A lone tyrosine, the only aromatic residue at the site, sits on a helix of the target, a putative bacterial endonuclease. Isoleucines lie beside it, and the surrounding helices, strand and loops offer a mixture of charged, polar and aliphatic side chains.

Target sequence: MEKLSYVYILASGMYGTLYIGVTSNLIRRVWEHREGLVDGFTNEYGVKNLVWYEQHVDIYGAITKEKQIKEWRRDWKIELIQKTNPLWRDLFPDICA

The binder is a nanobody, which in its starting form cannot be placed on the target with confidence.

Starting sequence: EVQLVESGGGLVKPGGSLRLSCAASIFTLSDFVMAWFRQAPGKEREFVSAITTGGSTYYADSVKGRFTISRDNAKNSLYLQMNSLRAEDTAVYYCAAALNDVLNRVPSDDVQYWGQGTLVTVSS

A model of the two together, with the target as the first chain:
């Protein structure tokens, strides 16, 4: 039985505060952040819009990628987002379709 | 491949204490939200406690104040200190690792790795 893994980035808005996470259930995890059901950083700073994500078949690929992105400079994180999402659209409706 | 191994279960009298251990062998325990679940005979498996990657701890109401979850990253091990044990604590206890970044409870569907379980019996 395979579980897919996701690395994702939340933002408080365009060029806003960023949060990088990893999960086996992207839709539910992002929904929990948006609803304020997750204690900690994202609820405290209003970081709720999904602006980037990447699917991984290999769980360790996802963990490695998430760790790498967390250590990047902020401008590299911004470049990553803007490569596929230059307007910083909230992607949550797209993954729920 | 054996990924999580529980130990420390056994027979104990009401009011006694046990410490459960869980060792991870093929993954870094601190990359996951770690949790304990338990399943009593004839009942659904239930959440007991969790510790997040950041070290925040959460407990089911039935064990709050009596059980303490902890983690030793150097030993790649998870612990559950169980005090003031009661007959209703009798269950098989499972170690679990979930790929979530923060959660105040862990749905069983989010669990990536389960241990095989260790039996705790609380009886006179």
């Amino acid at each position: 039985m395979e579980k897919l893994s996701y690395v994702y980035i939340l933002a408080s808005g365009m060029y806003g505060t960023l949060y990088i996470g990893v999960t086996s259930n992207l839709i539910r995890r992002v929904w929990e952040h948006r609803e304020g059901l997750v204690d900690g950083f994202t609820n405290e700073y209003g970081v709720k819009n999904l602006v980037w994500y990447e699917q991984h078949v290999d769980i360790y690929g996802a963990i490695t990628k998430e760790k790498q992105i967390k250590e990047w400079r902020r401008d590299w994180k911004i470049e990553l987002i803007q490569k596929t999402n230059p307007l910083w659209r909230d992607l949550f409706p797209d993954i729920c379709a | 491949e054996v990924q999580l191994v529980e130990s420390g279960g056994g027979l104990v009298k009401p009011g006694g204490s046990l410490r459960l251990s869980c060792a991870a062998s093929i993954f870094t325990l601190s990359d996951f939200v770690m949790a304990w679940f338990r399943q009593a005979p004839g009942k659904e498996r239930e959440f007991v406690s969790a510790i997040t990657t950041g070290g925040s701890t959460y407990y089911a109401d039935s064990v709050k104040g009596r059980f303490t979850i902890s983690r030793d990253n150097a030993k790649n091990s998870l612990y559950l200190q169980m005090n003031s044990l009661r007959a209703e604590d009798t269950a098989v206890y499972y170690c679990a690792a979930a790929l979530n970044d923060v959660l105040n409870r862990v749905p069983s569907d989010d669990v990536q790795y389960w241990g095989q379980g260790t039996l705790v019996t609380v009886s006179s």

All structures and binding outcomes here are computed predictions, not measurements. Numbering is sequential along each chain and follows no antibody scheme. Mutations are always in the binder, where they fall in the binding loops CDR1, CDR2 and CDR3. Each mutant is made from the running best and compared with it.

## Mutant 1: position 110

Asp110 to Pro, in CDR3, decreases predicted affinity. Proline removes a charge and restricts the backbone, but neither design has a reliable pose, so no contact explains the result. The start remains the running best.

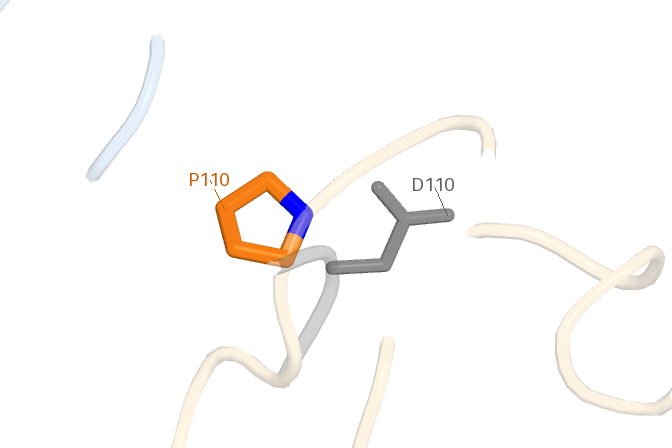
Asp110 to Pro, with the old binder laid onto the new pose and the old side chain gray, the new orange; target residues, blue in close-ups, are too distant to appear. Dashes in these pictures mark polar contacts in a single prediction; a bond that most other predictions lack is treated as absent in the text.

## Mutant 2: positions 53 and 112

With Thr53 to Arg in CDR2 and Gln112 to Glu in CDR3, predicted affinity increases. A defined pose emerges, in which Arg53 forms a salt bridge with target Glu66, despite the nearby positive charge of target Lys70. Glu112 pairs with the target's Lys3, hydrogen-bonds to its Ser24 and rests against its Ile59. Complementary charges plausibly orient the binder, though neither mutation can be credited alone. Both are carried forward.

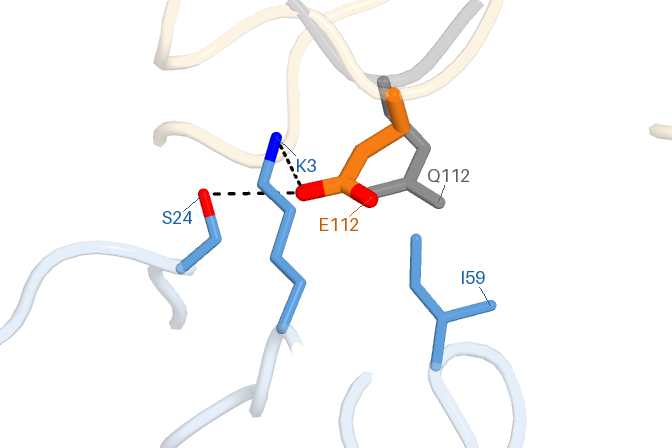
Gln112 to Glu, with target Lys3, Ser24 and Ile59.

## Mutant 3: positions 27 and 107

Phe27 to Tyr in CDR1 and Pro107 to Val in CDR3 leave predicted affinity about the same. Either ring at 27 lies against target Tyr60, while Val107 only grazes target Arg28, which the proline met more fully. Binder Asp109 also loses its salt bridge to that arginine, at no evident net cost. Neither mutation is kept.

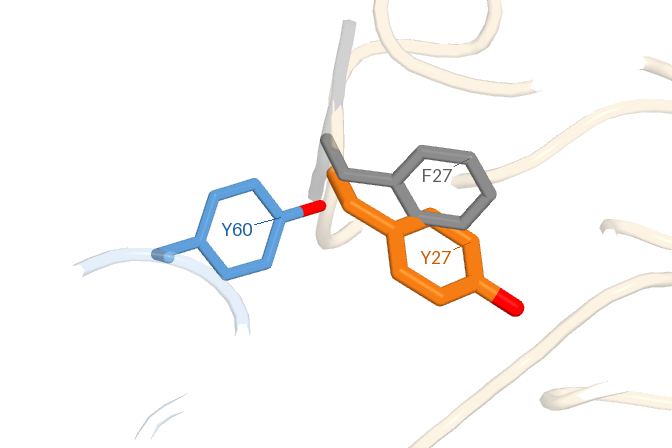
Phe27 to Tyr, with target Tyr60.

## Mutant 4: positions 99, 101 and 111

Leu99 to Asp, Asp101 to Asn and Val111 to Lys, all in CDR3, sharply decrease predicted affinity. In the running best, Leu99 nestles among target Val22, Thr23, Ile59 and Ile63, Asp101 hydrogen-bonds to target Tyr8 and Tyr19, and the Val111 backbone bonds to target Lys3. The mutant has no dependable pose. Burying a carboxylate in the leucine's largely nonpolar patch is a likely cause, but the other mutations may share the blame.

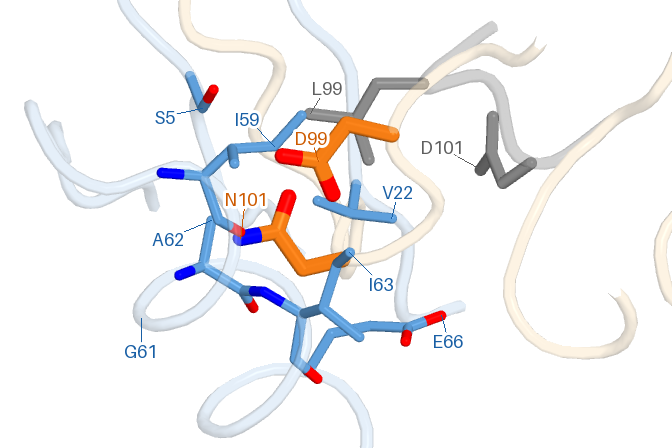
Leu99 to Asp and Asp101 to Asn, laid onto the earlier pose, with target residues including Val22, Ile59 and Ile63.

## Mutant 5: positions 99 and 103

Pairing Leu99 to Thr with Leu103 to Thr in CDR3 decreases predicted affinity. Of the leucine's partners, Thr99 retains only target Ile59, and binder Glu112 loses its packing against target Lys3 and Ile59. Position 103, previously without a stable partner, just brushes target Val38 and Asp39. Poorer coverage of the nonpolar patch probably accounts for the decline.

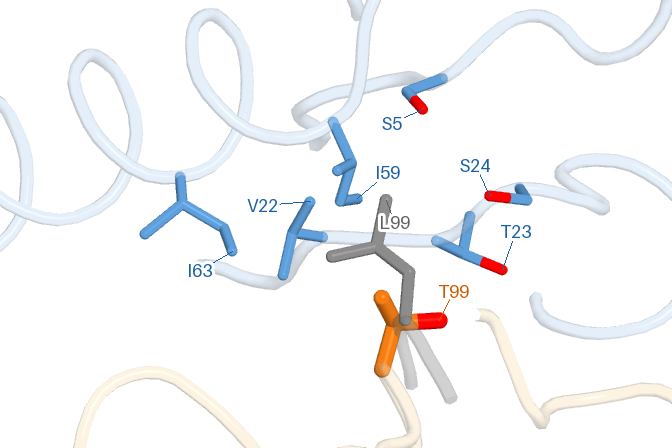
Leu99 to Thr, with target residues including Val22, Thr23, Ile59 and Ile63.

## Mutant 6: positions 101, 103 and 112

Asp101 to Thr, Leu103 to Met and Glu112 to Asp bring a large increase in predicted affinity. Position 101 trades its bonds to the target tyrosines for a backbone hydrogen bond to target Arg29. Met103 leans on target Leu37, and their main chains hydrogen-bond. Asp112 keeps the glutamate's partners.

Nearby, binder Asn100 gains a bond to the backbone of target Val22, and binder Val102 settles against target Glu32 and Leu37, although binder Asp110 gives up a salt bridge with target Arg29. The middle of CDR3 appears better seated as a whole. All three mutations pass into the running best.

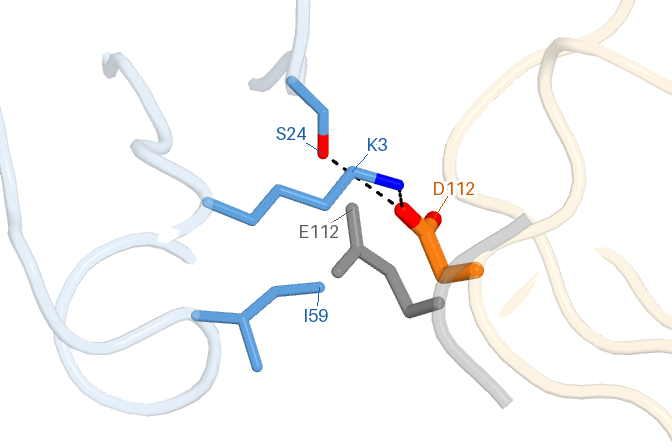
Glu112 to Asp, with target Lys3, Ser24 and Ile59.

## Mutant 7: positions 53, 101 and 104

After Arg53 to Ser, Thr101 to Val and Asn104 to Gly, predicted affinity decreases steeply. Serine cannot replace the salt bridge to target Glu66, Val101 lacks the backbone bond to target Arg29, and Gly104 loses a faint contact with target Asp39. The missing polar links in CDR2 and CDR3 could both contribute.

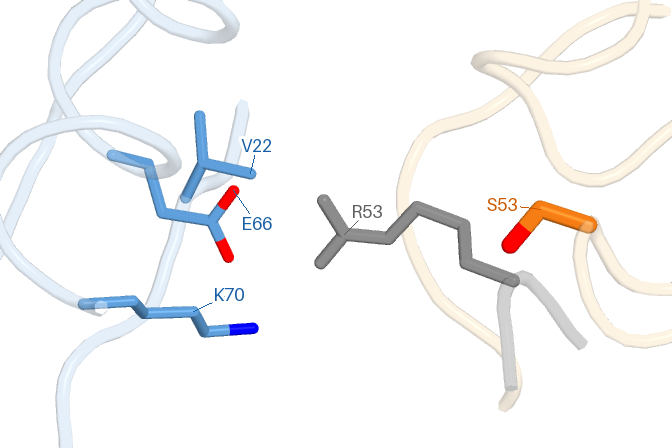
Arg53 to Ser, with target Val22, Glu66 and Lys70.

## Mutant 8: position 58

Tyr58 to Lys, in CDR2, decreases predicted affinity. Neither side chain holds a lasting contact with the target, so the effect seems indirect. CDR3 rearranges its contacts, gaining some but losing the hydrogen bonds from Asn100 to target Val22 and from Thr101 to target Arg29. The contacts do not reveal why.

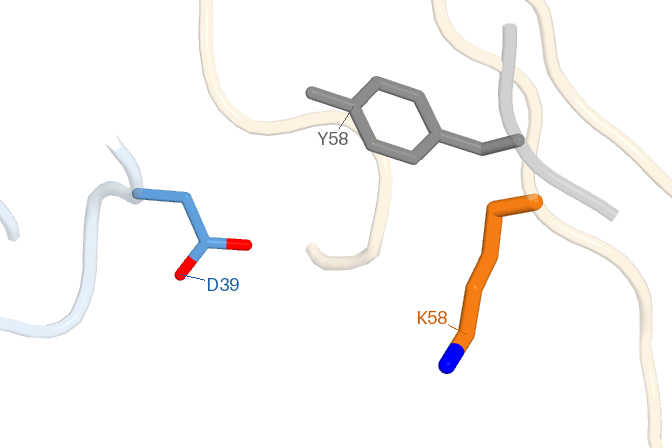
Tyr58 to Lys, with target Asp39.

## Mutant 9: positions 101 and 113

Thr101 to Gly and Tyr113 to Asn, both in CDR3, give a decrease in predicted affinity. Glycine preserves the backbone bond to target Arg29, but binder Asn100 shifts a hydrogen bond from that arginine to target Thr23. Asn113 loses the tyrosine's light touch on target Ile59 and Tyr60. A more flexible loop or the missing ring may be responsible.

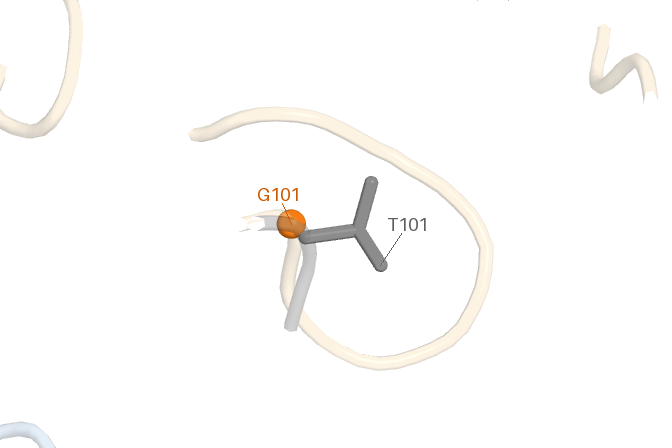
Thr101 to Gly, with no target residue near enough to be drawn.

## Mutant 10: position 99

Leu99 to Thr, now on its own, greatly decreases predicted affinity. Threonine reaches target Val22 and Ile59 but no longer Thr23 or Ile63, and binder Asp112 slips off target Ile59. This isolates position 99 as important, and suggests that a short, partly polar side chain cannot fill the space leucine occupies.

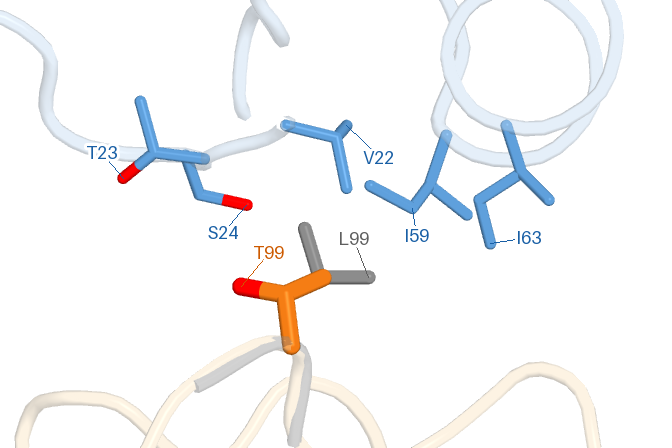
Leu99 to Thr, with target Val22, Thr23, Ser24, Ile59 and Ile63.

## Mutant 11: positions 32 and 99

Phe32 to Ile in CDR1, combined with Leu99 to Tyr, causes a large decrease in predicted affinity. Phe32 had covered target Tyr60 and Ile63, adjoining the patch beneath Leu99, and the mutant can no longer be placed reliably. Both replacements offer ample nonpolar surface, so shape is the likelier problem: isoleucine lacks a flat ring, and tyrosine may be too bulky.

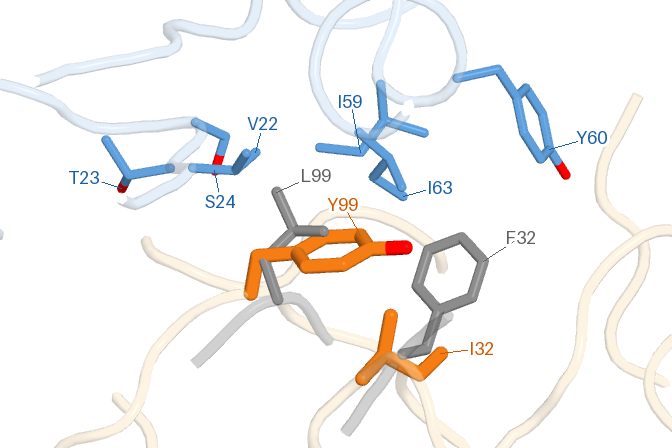
Leu99 to Tyr and Phe32 to Ile, with target residues including Val22, Ile59, Tyr60 and Ile63.

## Mutant 12: positions 100 and 103

With Asn100 to Trp and Met103 to Trp, predicted affinity decreases sharply, and the pose becomes uncertain. In the running best, Asn100 hydrogen-bonds to the target's Val22 backbone and Arg29, while Met103 lies along target Leu37. An indole cannot reproduce an amide's paired donor and acceptor, and such large rings may crowd the loop off the surface.

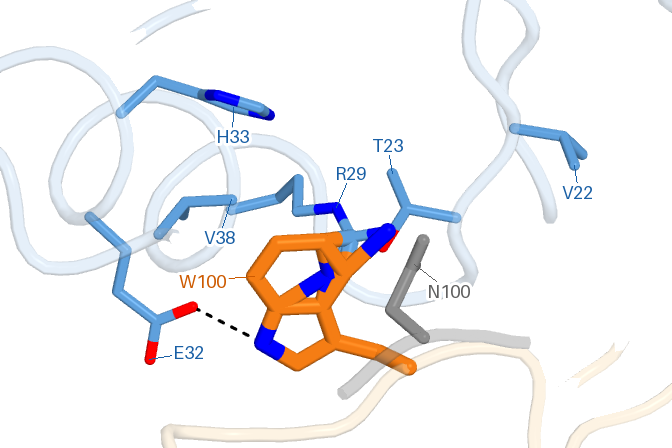
Asn100 to Trp, with target residues including Val22, Thr23, Arg29 and Glu32.

## Mutant 13: position 112

Asp112 to Glu increases predicted affinity. Both acids form a salt bridge with target Lys3, hydrogen-bond to target Ser24 and touch target Ile59, so the contacts do not explain the gain. The extra methylene may allow a more relaxed geometry. Glu112 returns to the running best, and the result suggests that the gain in mutant 6 comes from Thr101, Met103 or both.

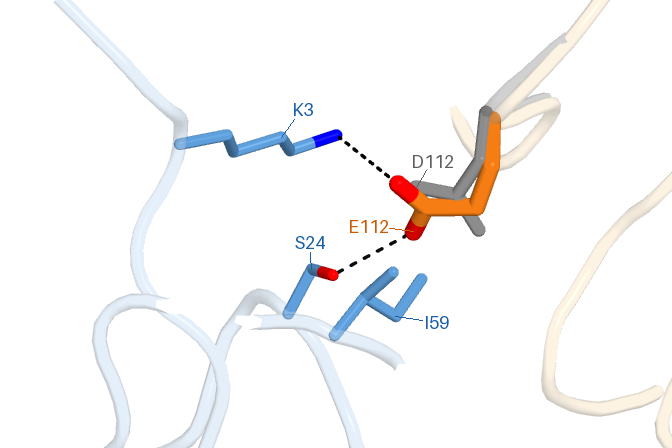
Asp112 to Glu, with target Lys3, Ser24 and Ile59.

## Mutant 14: position 99

Leu99 to Asn produces a large decrease in predicted affinity. Asparagine is close to leucine in size and branching, yet no trustworthy pose remains. Polarity is the probable reason: an amide pressed against target Val22, Ile59 and Ile63 would shed water with little compensation.

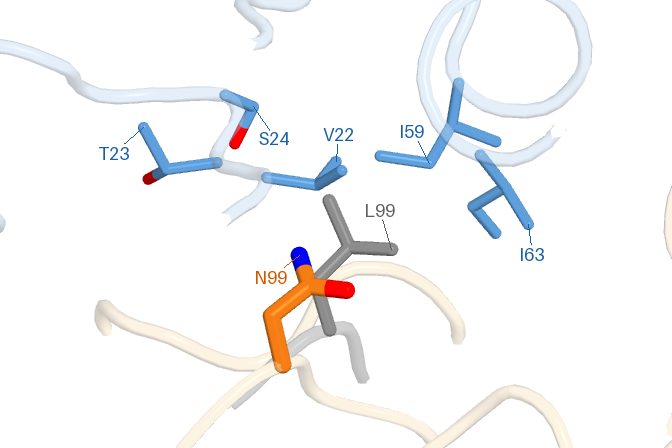
Leu99 to Asn, with target Val22, Thr23, Ser24, Ile59 and Ile63.

## Mutant 15: position 102

Val102 to Lys, in CDR3, decreases predicted affinity. Lysine gains a salt bridge with target Glu32 but brings its charge close to target Arg28. Neither it nor binder Met103 now rests on target Leu37. The new ion pair apparently fails to repay the repulsion and lost nonpolar contact.

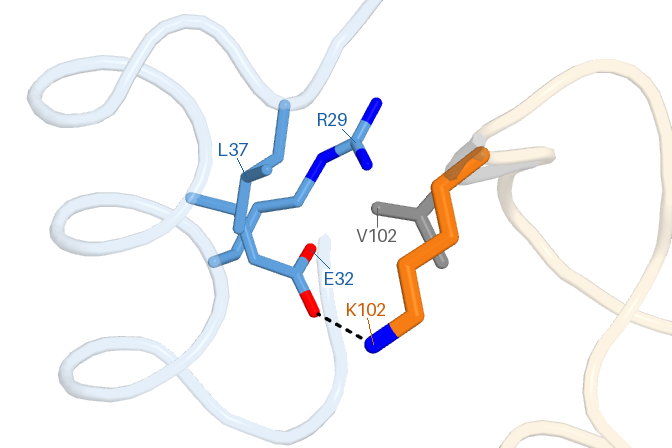
Val102 to Lys, with target Arg29, Glu32 and Leu37.

## Mutant 16: positions 110 and 113

After Asp110 to Gly and Tyr113 to His, predicted affinity is essentially unchanged. Glycine gives up a salt bridge with target Arg28 but also removes a negative charge near target Glu32. Binder Asp109 takes over the bridge, and His113 hydrogen-bonds to target Tyr60, which the tyrosine only skimmed. Gains and losses seem to cancel, and the running best stands.

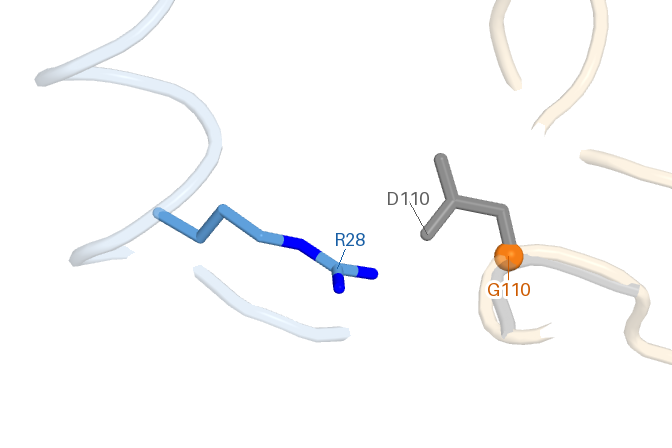
Asp110 to Gly, with target Arg28.

## Mutant 17: positions 32, 101 and 109

Phe32 to Ile, Thr101 to Trp and Asp109 to Tyr greatly decrease predicted affinity. Phe32 in the running best spans target Ile59, Tyr60 and Ile63, whereas Ile32 holds none of them. Trp101 keeps the backbone bond to target Arg29, and Tyr109 meets target Arg28 more fully than aspartate did. Suspicion therefore falls on the lost ring at 32, although it is not tested alone. New contacts from binder Phe27 to the target isoleucines do not rescue the mutant.

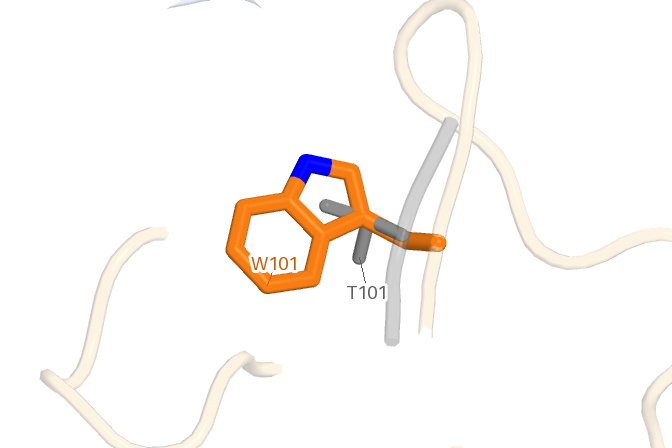
Thr101 to Trp, with no target residue near enough to be drawn.

## Mutant 18: position 103

Met103 to Arg leaves predicted affinity much as it was. Arginine preserves both the main-chain hydrogen bond and the packing with target Leu37. The bond needs no particular side chain, and arginine's aliphatic stem can presumably stand in for methionine. Met103 stays.

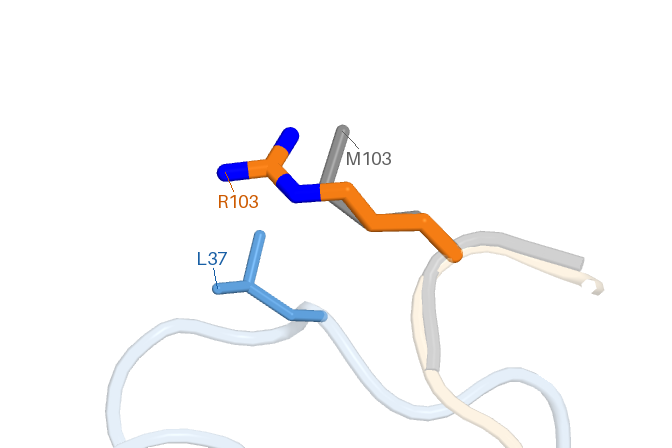
Met103 to Arg, with target Leu37.

## Mutant 19: positions 31, 32 and 102

With Asp31 to Glu and Phe32 to Leu in CDR1, plus Val102 to Tyr, predicted affinity decreases. Glu31 keeps the aspartate's salt bridge to target Lys67 and its contact with target Ile63, but Leu32 scarcely reaches the target isoleucines. Tyr102 lies against target Arg28 and Glu32, leaving Leu37, and neighbouring CDR3 residues lose their hydrogen bonds to target Arg29 and Leu37. Thinner packing at 32 and a disturbed CDR3 are both plausible causes.

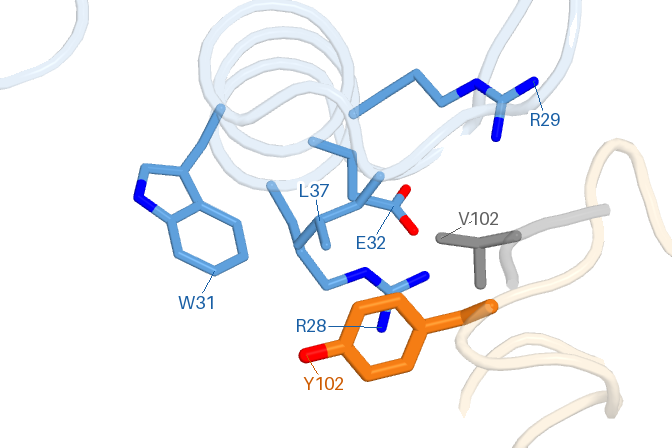
Val102 to Tyr, with target Arg28, Arg29, Trp31, Glu32 and Leu37.

## What the target asks of a binder

The overall best is mutant 13, which differs from the start by Thr53 to Arg, Asp101 to Thr, Leu103 to Met and Gln112 to Glu. Its predicted affinity is far higher, and its interface is modelled with confidence.

Final sequence: EVQLVESGGGLVKPGGSLRLSCAASIFTLSDFVMAWFRQAPGKEREFVSAITRGGSTYYADSVKGRFTISRDNAKNSLYLQMNSLRAEDTAVYYCAAALNTVMNRVPSDDVEYWGQGTLVTVSS

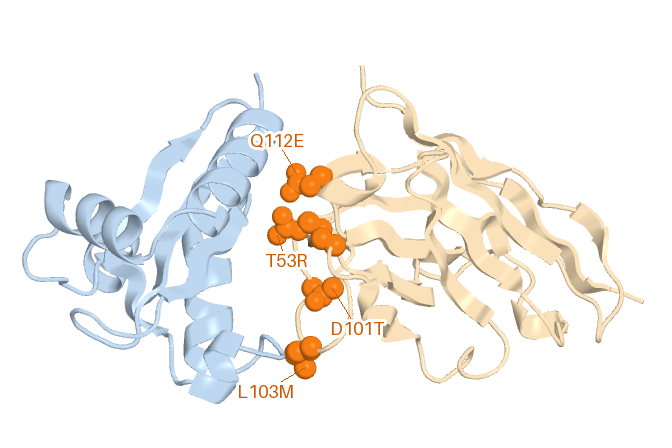
The final complex, with the target pale blue, the binder pale orange and side chains that differ from the start as orange spheres.

The predictions favor a closely fitted nonpolar core. Binder position 99 is best served by leucine, against target Val22, Thr23, Ile59 and Ile63. Position 32 appears to prefer phenylalanine, against the same isoleucines and target Tyr60, although that evidence comes from combined mutations.

Around this core they favor complementary charges: Arg53 facing target Glu66, and glutamate in preference to aspartate at 112, facing target Lys3 and Ser24. An acid at 31 pairs with target Lys67. In the middle of CDR3, the favored arrangement has compact residues, with Asn100 bonding to target Val22 and Arg29, the Thr101 backbone to the same arginine, and Val102 lying against target Glu32 and Leu37. A long, flexible methionine or arginine at 103 completes the contact with target Leu37.

Binder positions 27, 107, 110 and 113 tolerate some substitutions. The predictions argue against polar residues at 99, aliphatic replacements for Phe32, bulky rings in the middle of CDR3, and lysine at 58 or 102. At 102 in particular, they favor keeping the nonpolar fit over adding a salt bridge beside a like charge.